How does a small protein grip a surface that mixes greasy and aromatic side chains with charged lysines and the exposed backbone of a strand? That is the problem posed by this site on a PepSY domain-containing protein from Aquificaceae. All structures and binding effects here come from computation, not experiment.

The target: MKVLVILLFASLSFAGSYHDCIRNAVAIERAIEVARDYVGKPFKVWIGQSKRTGECYWKVNGTEGYIILKAETGEIIKFYRNR

The starting minibinder, 94 residues long: SLDIDKSKIKYVRVNVLVDEDRGIVTYTYDFLDKNVNLLKRAIVIDEIPPDLSDETIDRFILETLAEVFGIPPEKGVDLSKHHSGKDPFHIVLN

Computed backbone of the complex, before any changes:
Amino acid sequence: MKVLVILLFASLSFAGSYHDCIRNAVAIERAIEVARDYVGKPFKVWIGQSKRTGECYWKVNGTEGYIILKAETGEIIKFYRNR
Amino acid sequence: SLDIDKSKIKYVRVNVLVDEDRGIVTYTYDFLDKNVNLLKRAIVIDEIPPDLSDETIDRFILETLAEVFGIPPEKGVDLSKHHSGKDPFHIVLN
Repeated sequence: MKVLVILLFASLSFAGSYHDCIRNAVAIERAIEVARDYVGKPFKVWIGQSKRTGECYWKVNGTEGYIILKAETGEIIKFYRNR
Repeated sequence: SLDIDKSKIKYVRVNVLVDEDRGIVTYTYDFLDKNVNLLKRAIVIDEIPPDLSDETIDRFILETLAEVFGIPPEKGVDLSKHHSGKDPFHIVLN
């Protein structure tokens, strides 16, 4: 087990980390629901991962702004309104 | 062409893979219902555009959705805003 895990990290160091972001994130509809009060009509939604810390975020563009949420909790990190 | 009920599509998940060695861009379009179930997958392969920018790629995605898949985006949508790099993303449909 440990030897196999080490080999996977050596060859696939960061591939599983983003996949883990997706798997552990709150549902996309929850992210959109939270975002709707801040960004107007959401039209683009994705998961970003910090290269520095590995932390995962839901990111949402809408007609009136942009918001970043913690992926695992839906907690608002920051938002920007167009205007 | 899509042979599914387009009114059931809630999201289009797009993954873009640039292969500079082969000179191609591969676009994977996942058509998802409101519960994020995969209704259909389509793969479009094209030459790398002369202007390989997020804006050019995103414009091609929207044009392909409208012209090939019959799913015109809402007016004024800018897919490149605040998104850079290679992360898959979801276009939210009405």

The binder's fourth strand pairs with the target's backbone at Phe43 and Val45, and the loop before it lies over the target's Lys44 and Trp46. Each design edits the parent, meaning the best binder so far.

Q: The binder's Phe89, on the pairing strand, rests against the target's Lys44 and Trp46. Does phenylalanine 89 to tyrosine favour binding or disfavour it?

A: It strongly disfavours it in the prediction, which yields no reliable pose. The added hydroxyl may lack room or a partner.

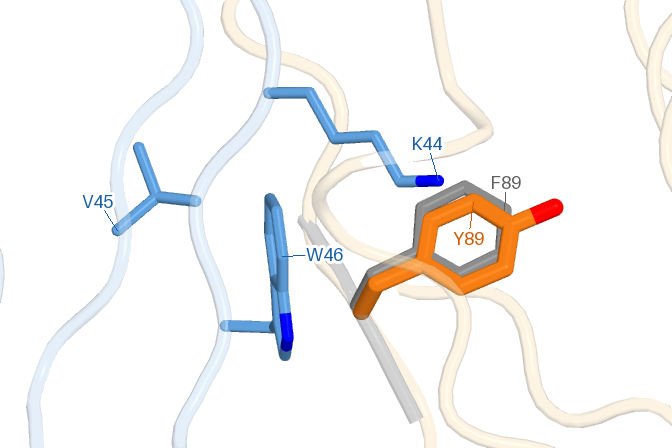
Phenylalanine 89 to tyrosine on the parent's pose, with the old side chain gray, the new one orange and the target's Lys44, Val45 and Trp46 blue. These views use one predicted model apiece and draw its polar contacts as dashes; the discussion ignores those that don't recur across predictions.

Q: The binder's last residue, Asn94, hydrogen-bonds to the target's Lys41. Would asparagine 94 to phenylalanine help or hurt?

A: Hurt, badly, by prediction. The binder has no convincing placement, perhaps because a phenyl ring cannot replace the amide's hydrogen bonding.

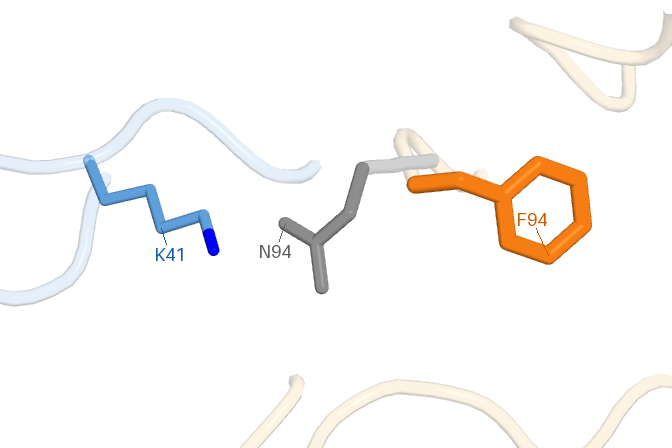
Asparagine 94 to phenylalanine on the parent's pose, beside the target's Lys41.

Q: Tyr11, on the binder's first strand, leans on the target's helical Ile28 and Ile32. Before anyone orders tyrosine 11 to arginine, does it hurt binding?

A: Yes, predicted binding suffers greatly, and the pose becomes uncertain. A charged group probably makes a poor cover for isoleucines.

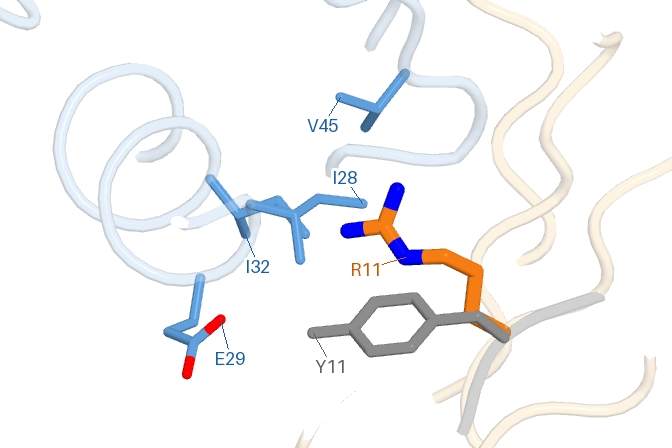
Tyrosine 11 to arginine on the parent's pose, near the target's Ile28, Glu29 and Ile32.

Q: The binder's loop residue Pro88 sits against the target's Tyr18. Could proline 88 to isoleucine give the target a stronger partner?

A: No, a far weaker one is predicted, with no dependable pose. Proline's rigid ring may shape the loop as it enters the strand.

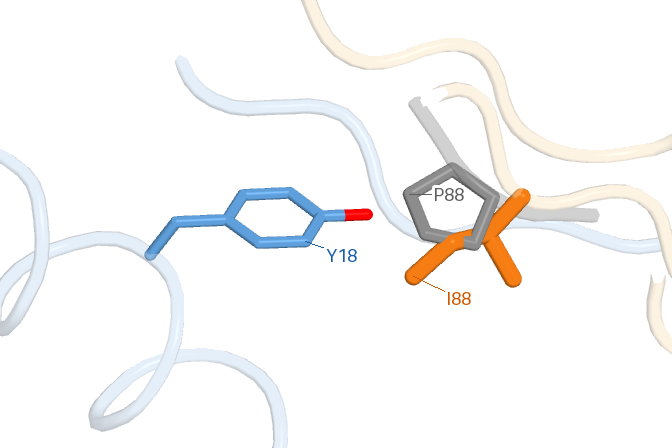
Proline 88 to isoleucine on the parent's pose, beside the target's Tyr18.

Q: Ile91, on the binder's pairing strand, only grazes the target's Phe43. Does isoleucine 91 to phenylalanine favour binding or disfavour it?

A: It sharply disfavours modelled binding, leaving no trustworthy complex. So faint a contact does not explain the loss.

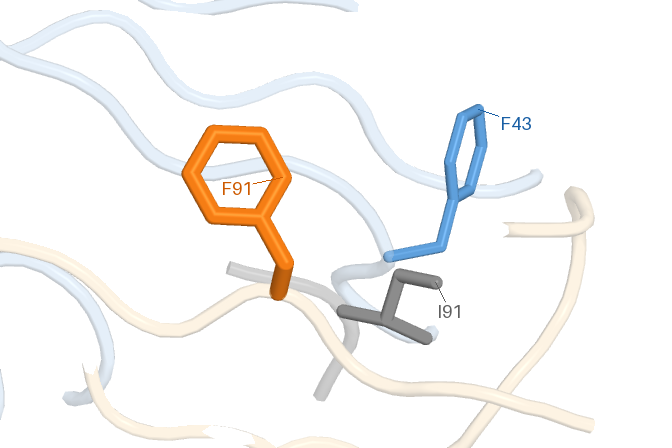
Isoleucine 91 to phenylalanine, with the target's Phe43.

Q: In the binder's loop, His82 touches the target's Tyr66, and Asp87 its Tyr18. Would histidine 82 to leucine with aspartate 87 to valine help or hurt?

A: Hurt, the prediction says. The binder shifts: Leu82 makes a backbone hydrogen bond to the target's Lys44, which Leu79 releases, and Val87 finds no lasting contact. New packing on the target's Leu12 and Phe14 apparently fails to compensate. Either edit could be responsible.

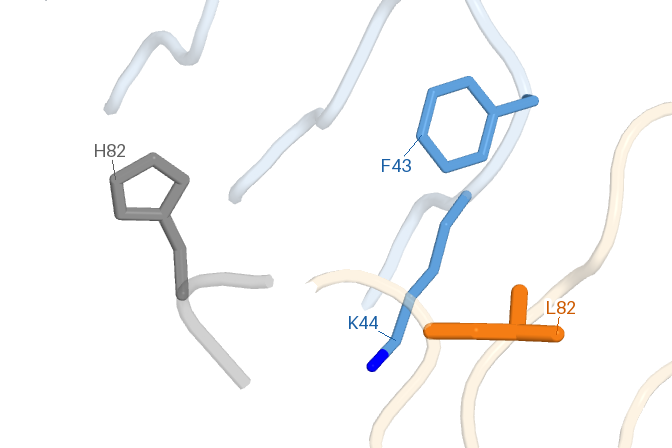
Histidine 82 to leucine, with the parent laid onto the new pose near the target's Phe43 and Lys44.

Q: Beside Phe89 and its Lys44 and Trp46 contacts, the binder's His90 touches the target's Ile28 and Val45 and pairs with Val45's backbone. Does phenylalanine 89 to glutamate with histidine 90 to methionine hurt binding?

A: Yes, predicted binding suffers severely, and no clear pose emerges. Losing both rings may strip the strand of packing, though their effects cannot be separated.

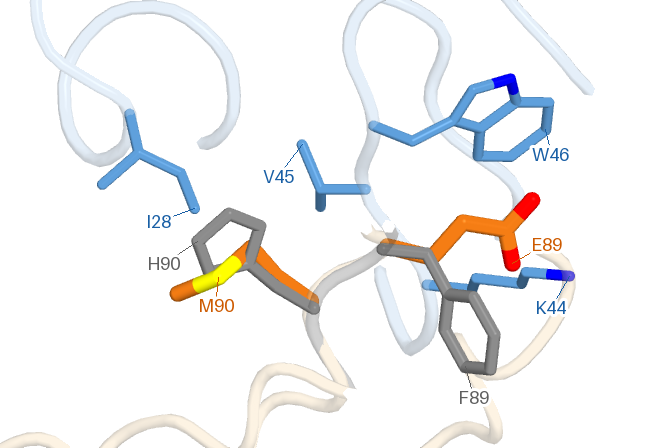
Phenylalanine 89 to glutamate and histidine 90 to methionine on the parent's pose, by the target's Ile28, Lys44, Val45 and Trp46.

Q: Does histidine 90 to lysine alone, at that same spot against Ile28 and Val45, make a stronger partner?

A: No, a much weaker one in the model, with no settled placement. Burying a charge against these hydrophobic target residues is probably costly.

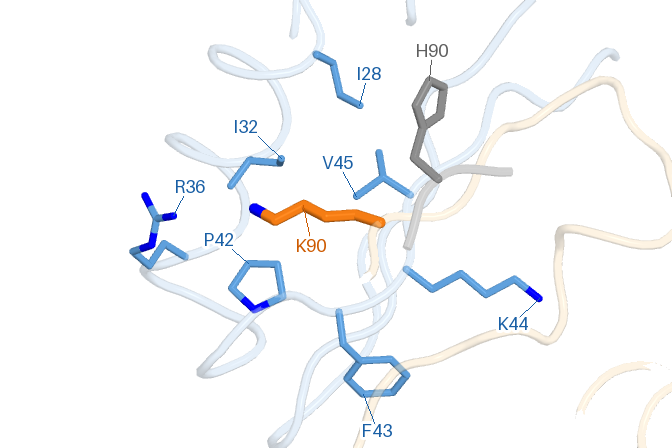
Histidine 90 to lysine on the parent's pose, among target residues including Ile28, Ile32 and Val45.

Q: In the binder's loop, Asp78 brushes the target's Phe43 and Asn61, while His83 hydrogen-bonds to Lys44 and lies against it and Trp46. Does aspartate 78 to glycine with histidine 83 to phenylalanine favour binding or disfavour it?

A: It heavily disfavours computed binding. The pose moves, Gly78 merely skims Phe43, and Phe83 holds no steady contact. A lost hydrogen bond or a looser loop could be the cause.

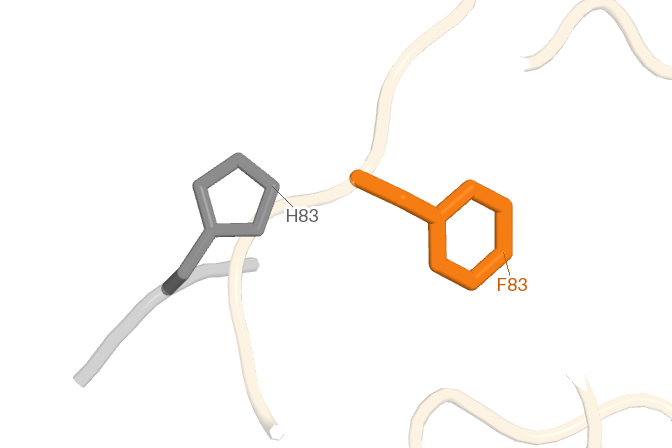
Histidine 83 to phenylalanine, with the parent laid onto the new pose and no target residue near enough to draw.

Q: Like His83, the binder's Leu79 lies against the target's Lys44, hydrogen-bonding to it through the backbone. Would leucine 79 to phenylalanine with histidine 83 to glutamine help or hurt?

A: Hurt, and by a wide predicted margin, with no credible pose. Both edits alter the packing around Lys44, so neither can be singled out.

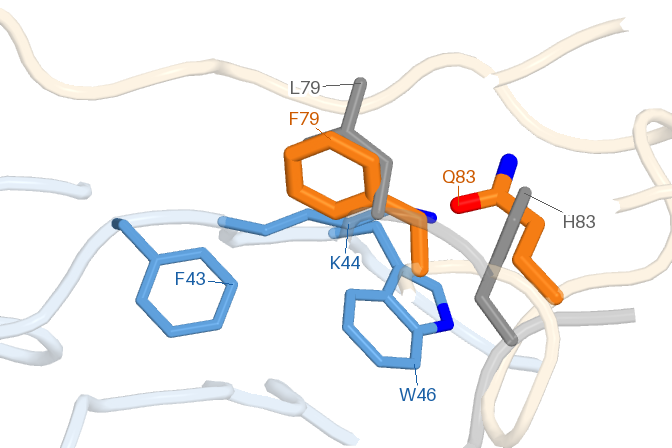
Leucine 79 to phenylalanine and histidine 83 to glutamine on the parent's pose, by the target's Phe43, Lys44 and Trp46.

Q: The binder's loop residue Val36 just reaches the target's Ile28 and Glu29, while Phe89 covers Lys44 and Trp46. Before ordering valine 36 to lysine with phenylalanine 89 to glycine, should we expect binding to suffer?

A: Yes, a steep loss is predicted, and the pose is unresolved. Removing the ring is a plausible cause, but Lys36 may contribute.

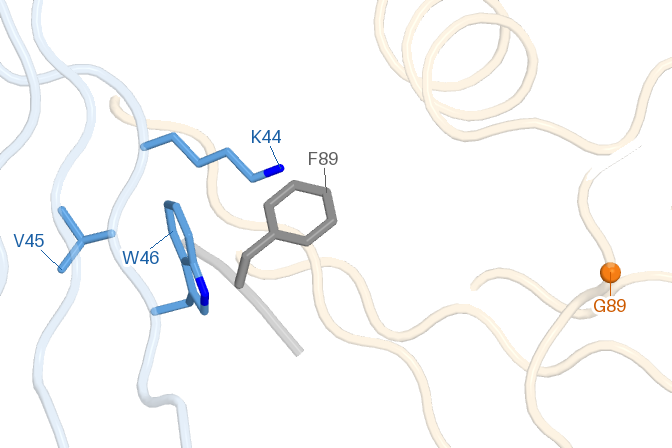
Phenylalanine 89 to glycine on the parent's pose, by the target's Lys44, Val45 and Trp46.

Q: The binder's Asp78 has only glancing contact with the target's Phe43 and Asn61. Could aspartate 78 to leucine make a stronger partner?

A: No, a far weaker one is computed, without a reliable pose. The contacts do not explain this; aspartate may support the loop's own shape.

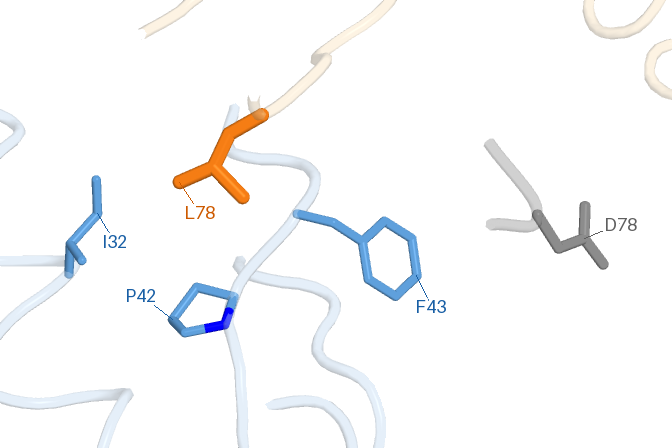
Aspartate 78 to leucine on the parent's pose, near the target's Ile32, Pro42 and Phe43.

Q: The binder's Leu79 meets the target's Lys44 through packing and a backbone hydrogen bond. Does leucine 79 to tyrosine favour binding or disfavour it?

A: It favours predicted binding, and this design becomes the parent. Tyr79 keeps both interactions and adds packing on the target's Phe43, probably thanks to its broader ring. The earlier loss with phenylalanine here could reflect the accompanying His83 edit or the missing hydroxyl.

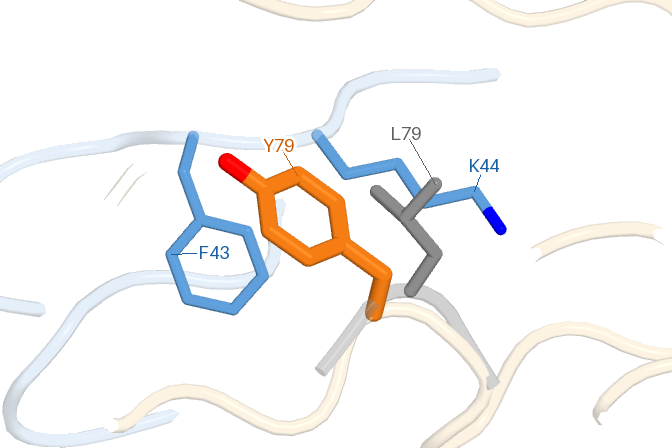
Leucine 79 to tyrosine, with the target's Phe43 and Lys44.

Q: In this parent's loops, Asn35 grazes the target's Glu29, and Asp87 only brushes Tyr18, Ile47 and Gly48. Would asparagine 35 to aspartate with aspartate 87 to glutamate help or hurt?

A: Help, by prediction, so both edits carry forward. Asp35 still scarcely meets Glu29, while Glu87 hydrogen-bonds to the target's Trp46 and rests against it. Glutamate's extra reach is a plausible reason, though neither edit is tested alone.

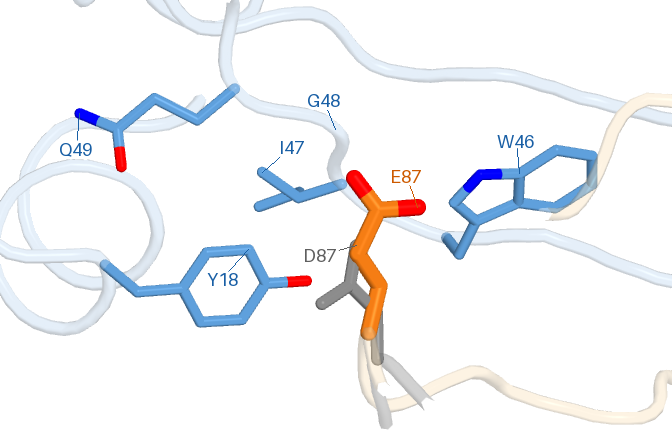
Aspartate 87 to glutamate, near the target's Tyr18, Trp46 and Ile47 through Gln49.

Q: The binder's loop residue Glu74 lies against the target's Lys41 in a salt bridge, and Phe89 sits on Lys44 and Trp46. Does glutamate 74 to tyrosine with phenylalanine 89 to histidine hurt binding?

A: Yes, modelled binding suffers greatly, and no firm pose remains. Losing the charge pair, making the ring more polar, or both may account for it.

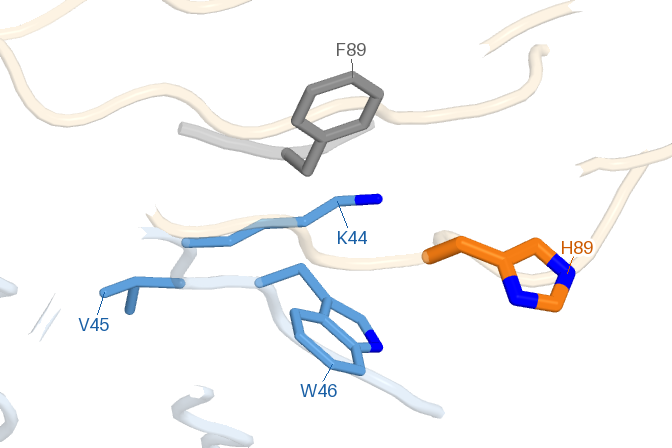
Phenylalanine 89 to histidine on the parent's pose, by the target's Lys44, Val45 and Trp46.

Q: The binder's His82 now touches the target's Trp46 and Tyr66. Would histidine 82 to phenylalanine give a stronger partner?

A: No, a much weaker one is expected. Phe82 only skims Lys44, Tyr79 loses its packing there, and Glu87 lets go of Trp46, although His90 gains packing on Val45. Since leucine here also accompanied a loss, the loop may need histidine's polar ring.

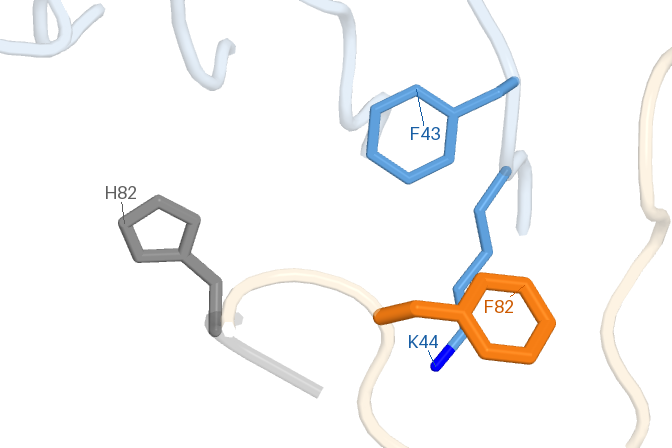
Histidine 82 to phenylalanine, with the parent laid onto the new pose near the target's Phe43 and Lys44.

Q: In the parent, His90 touches the target's Ile28 and pairs backbones with Val45. Does histidine 90 to phenylalanine favour binding or disfavour it?

A: It favours it in the model, making this the new parent. Phe90 keeps the pairing and nestles against the target's Ile28, Val45 and Trp58, though Phe89 loses touch with Trp46. A nonpolar ring seems to suit this patch better than histidine, charged lysine or perhaps flexible methionine.

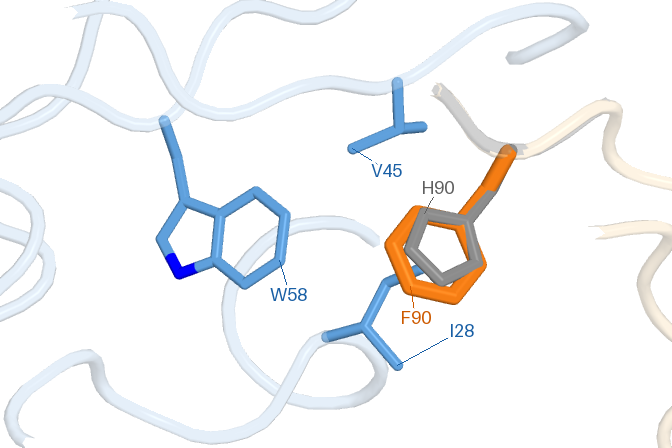
Histidine 90 to phenylalanine, with the parent laid onto the new pose by the target's Ile28, Val45 and Trp58.

Q: Arg41, on the binder's third strand, has no lasting target contact, while Glu87 lies against the target's Tyr18 and Trp46. Would arginine 41 to histidine with glutamate 87 to tryptophan help or hurt?

A: Hurt, with a large predicted loss. Neither new residue holds onto the target. The binder's Lys86 reaches Trp46, but Tyr79 loses its packing on Lys44, His82 releases Trp46 and Asn61, and Asp35 nears the like-charged Glu29. Tryptophan may disrupt the loop, though His41 could share the blame.

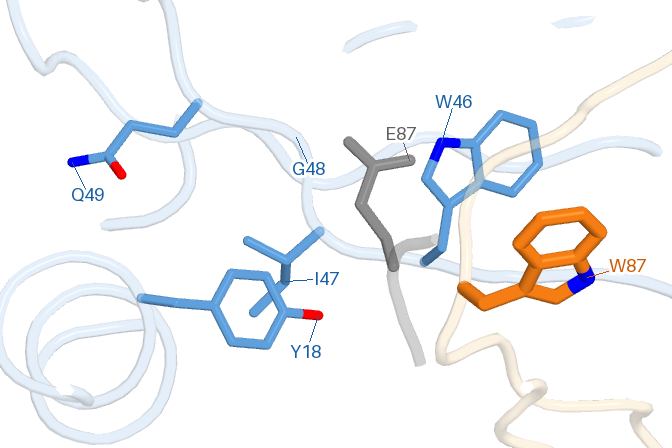
Glutamate 87 to tryptophan, near the target's Tyr18, Trp46 and Ile47 through Gln49.

The best design overall carries leucine 79 to tyrosine, asparagine 35 to aspartate, aspartate 87 to glutamate and histidine 90 to phenylalanine. It is predicted to bind far better than the start, with a confidently modelled interface.

Its sequence: SLDIDKSKIKYVRVNVLVDEDRGIVTYTYDFLDKDVNLLKRAIVIDEIPPDLSDETIDRFILETLAEVFGIPPEKGVDYSKHHSGKEPFFIVLN

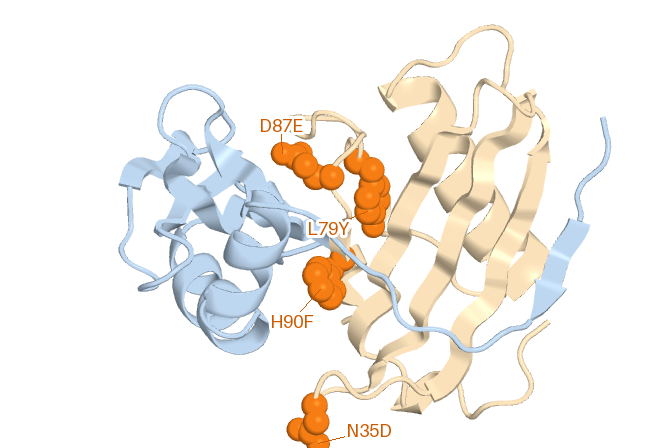
The whole final complex, with the target pale blue, the binder pale orange and the side chains that differ from the start as orange spheres.

So what does this target want? The predictions favour a strand paired with its Phe43 and Val45, and hydrophobic cover for its Ile28, Ile32, Val45 and Trp58, supplied between them by the binder's Tyr11, Phe90 and Val92. Over the target's Phe43 and Lys44 they favour the binder's Tyr79, with Phe89 also on Lys44, and against its Tyr18 they favour Pro88.

Polar partners seem to matter too: the binder's His82 for the target's Asn61, His83 for Lys44, Glu74 for Lys41 and Glu87 beside Trp46. For the last three, the evidence comes only from paired edits.

The predictions argue against positive charge at binder positions 11 and 90, even a tyrosine in place of Phe89, and hydrophobic replacements for Asp78, His82 or Asn94. Light contact is no invitation to add bulk, as Ile91 shows. The favoured rings extend packing that already exists while keeping the backbone hydrogen bonds in place.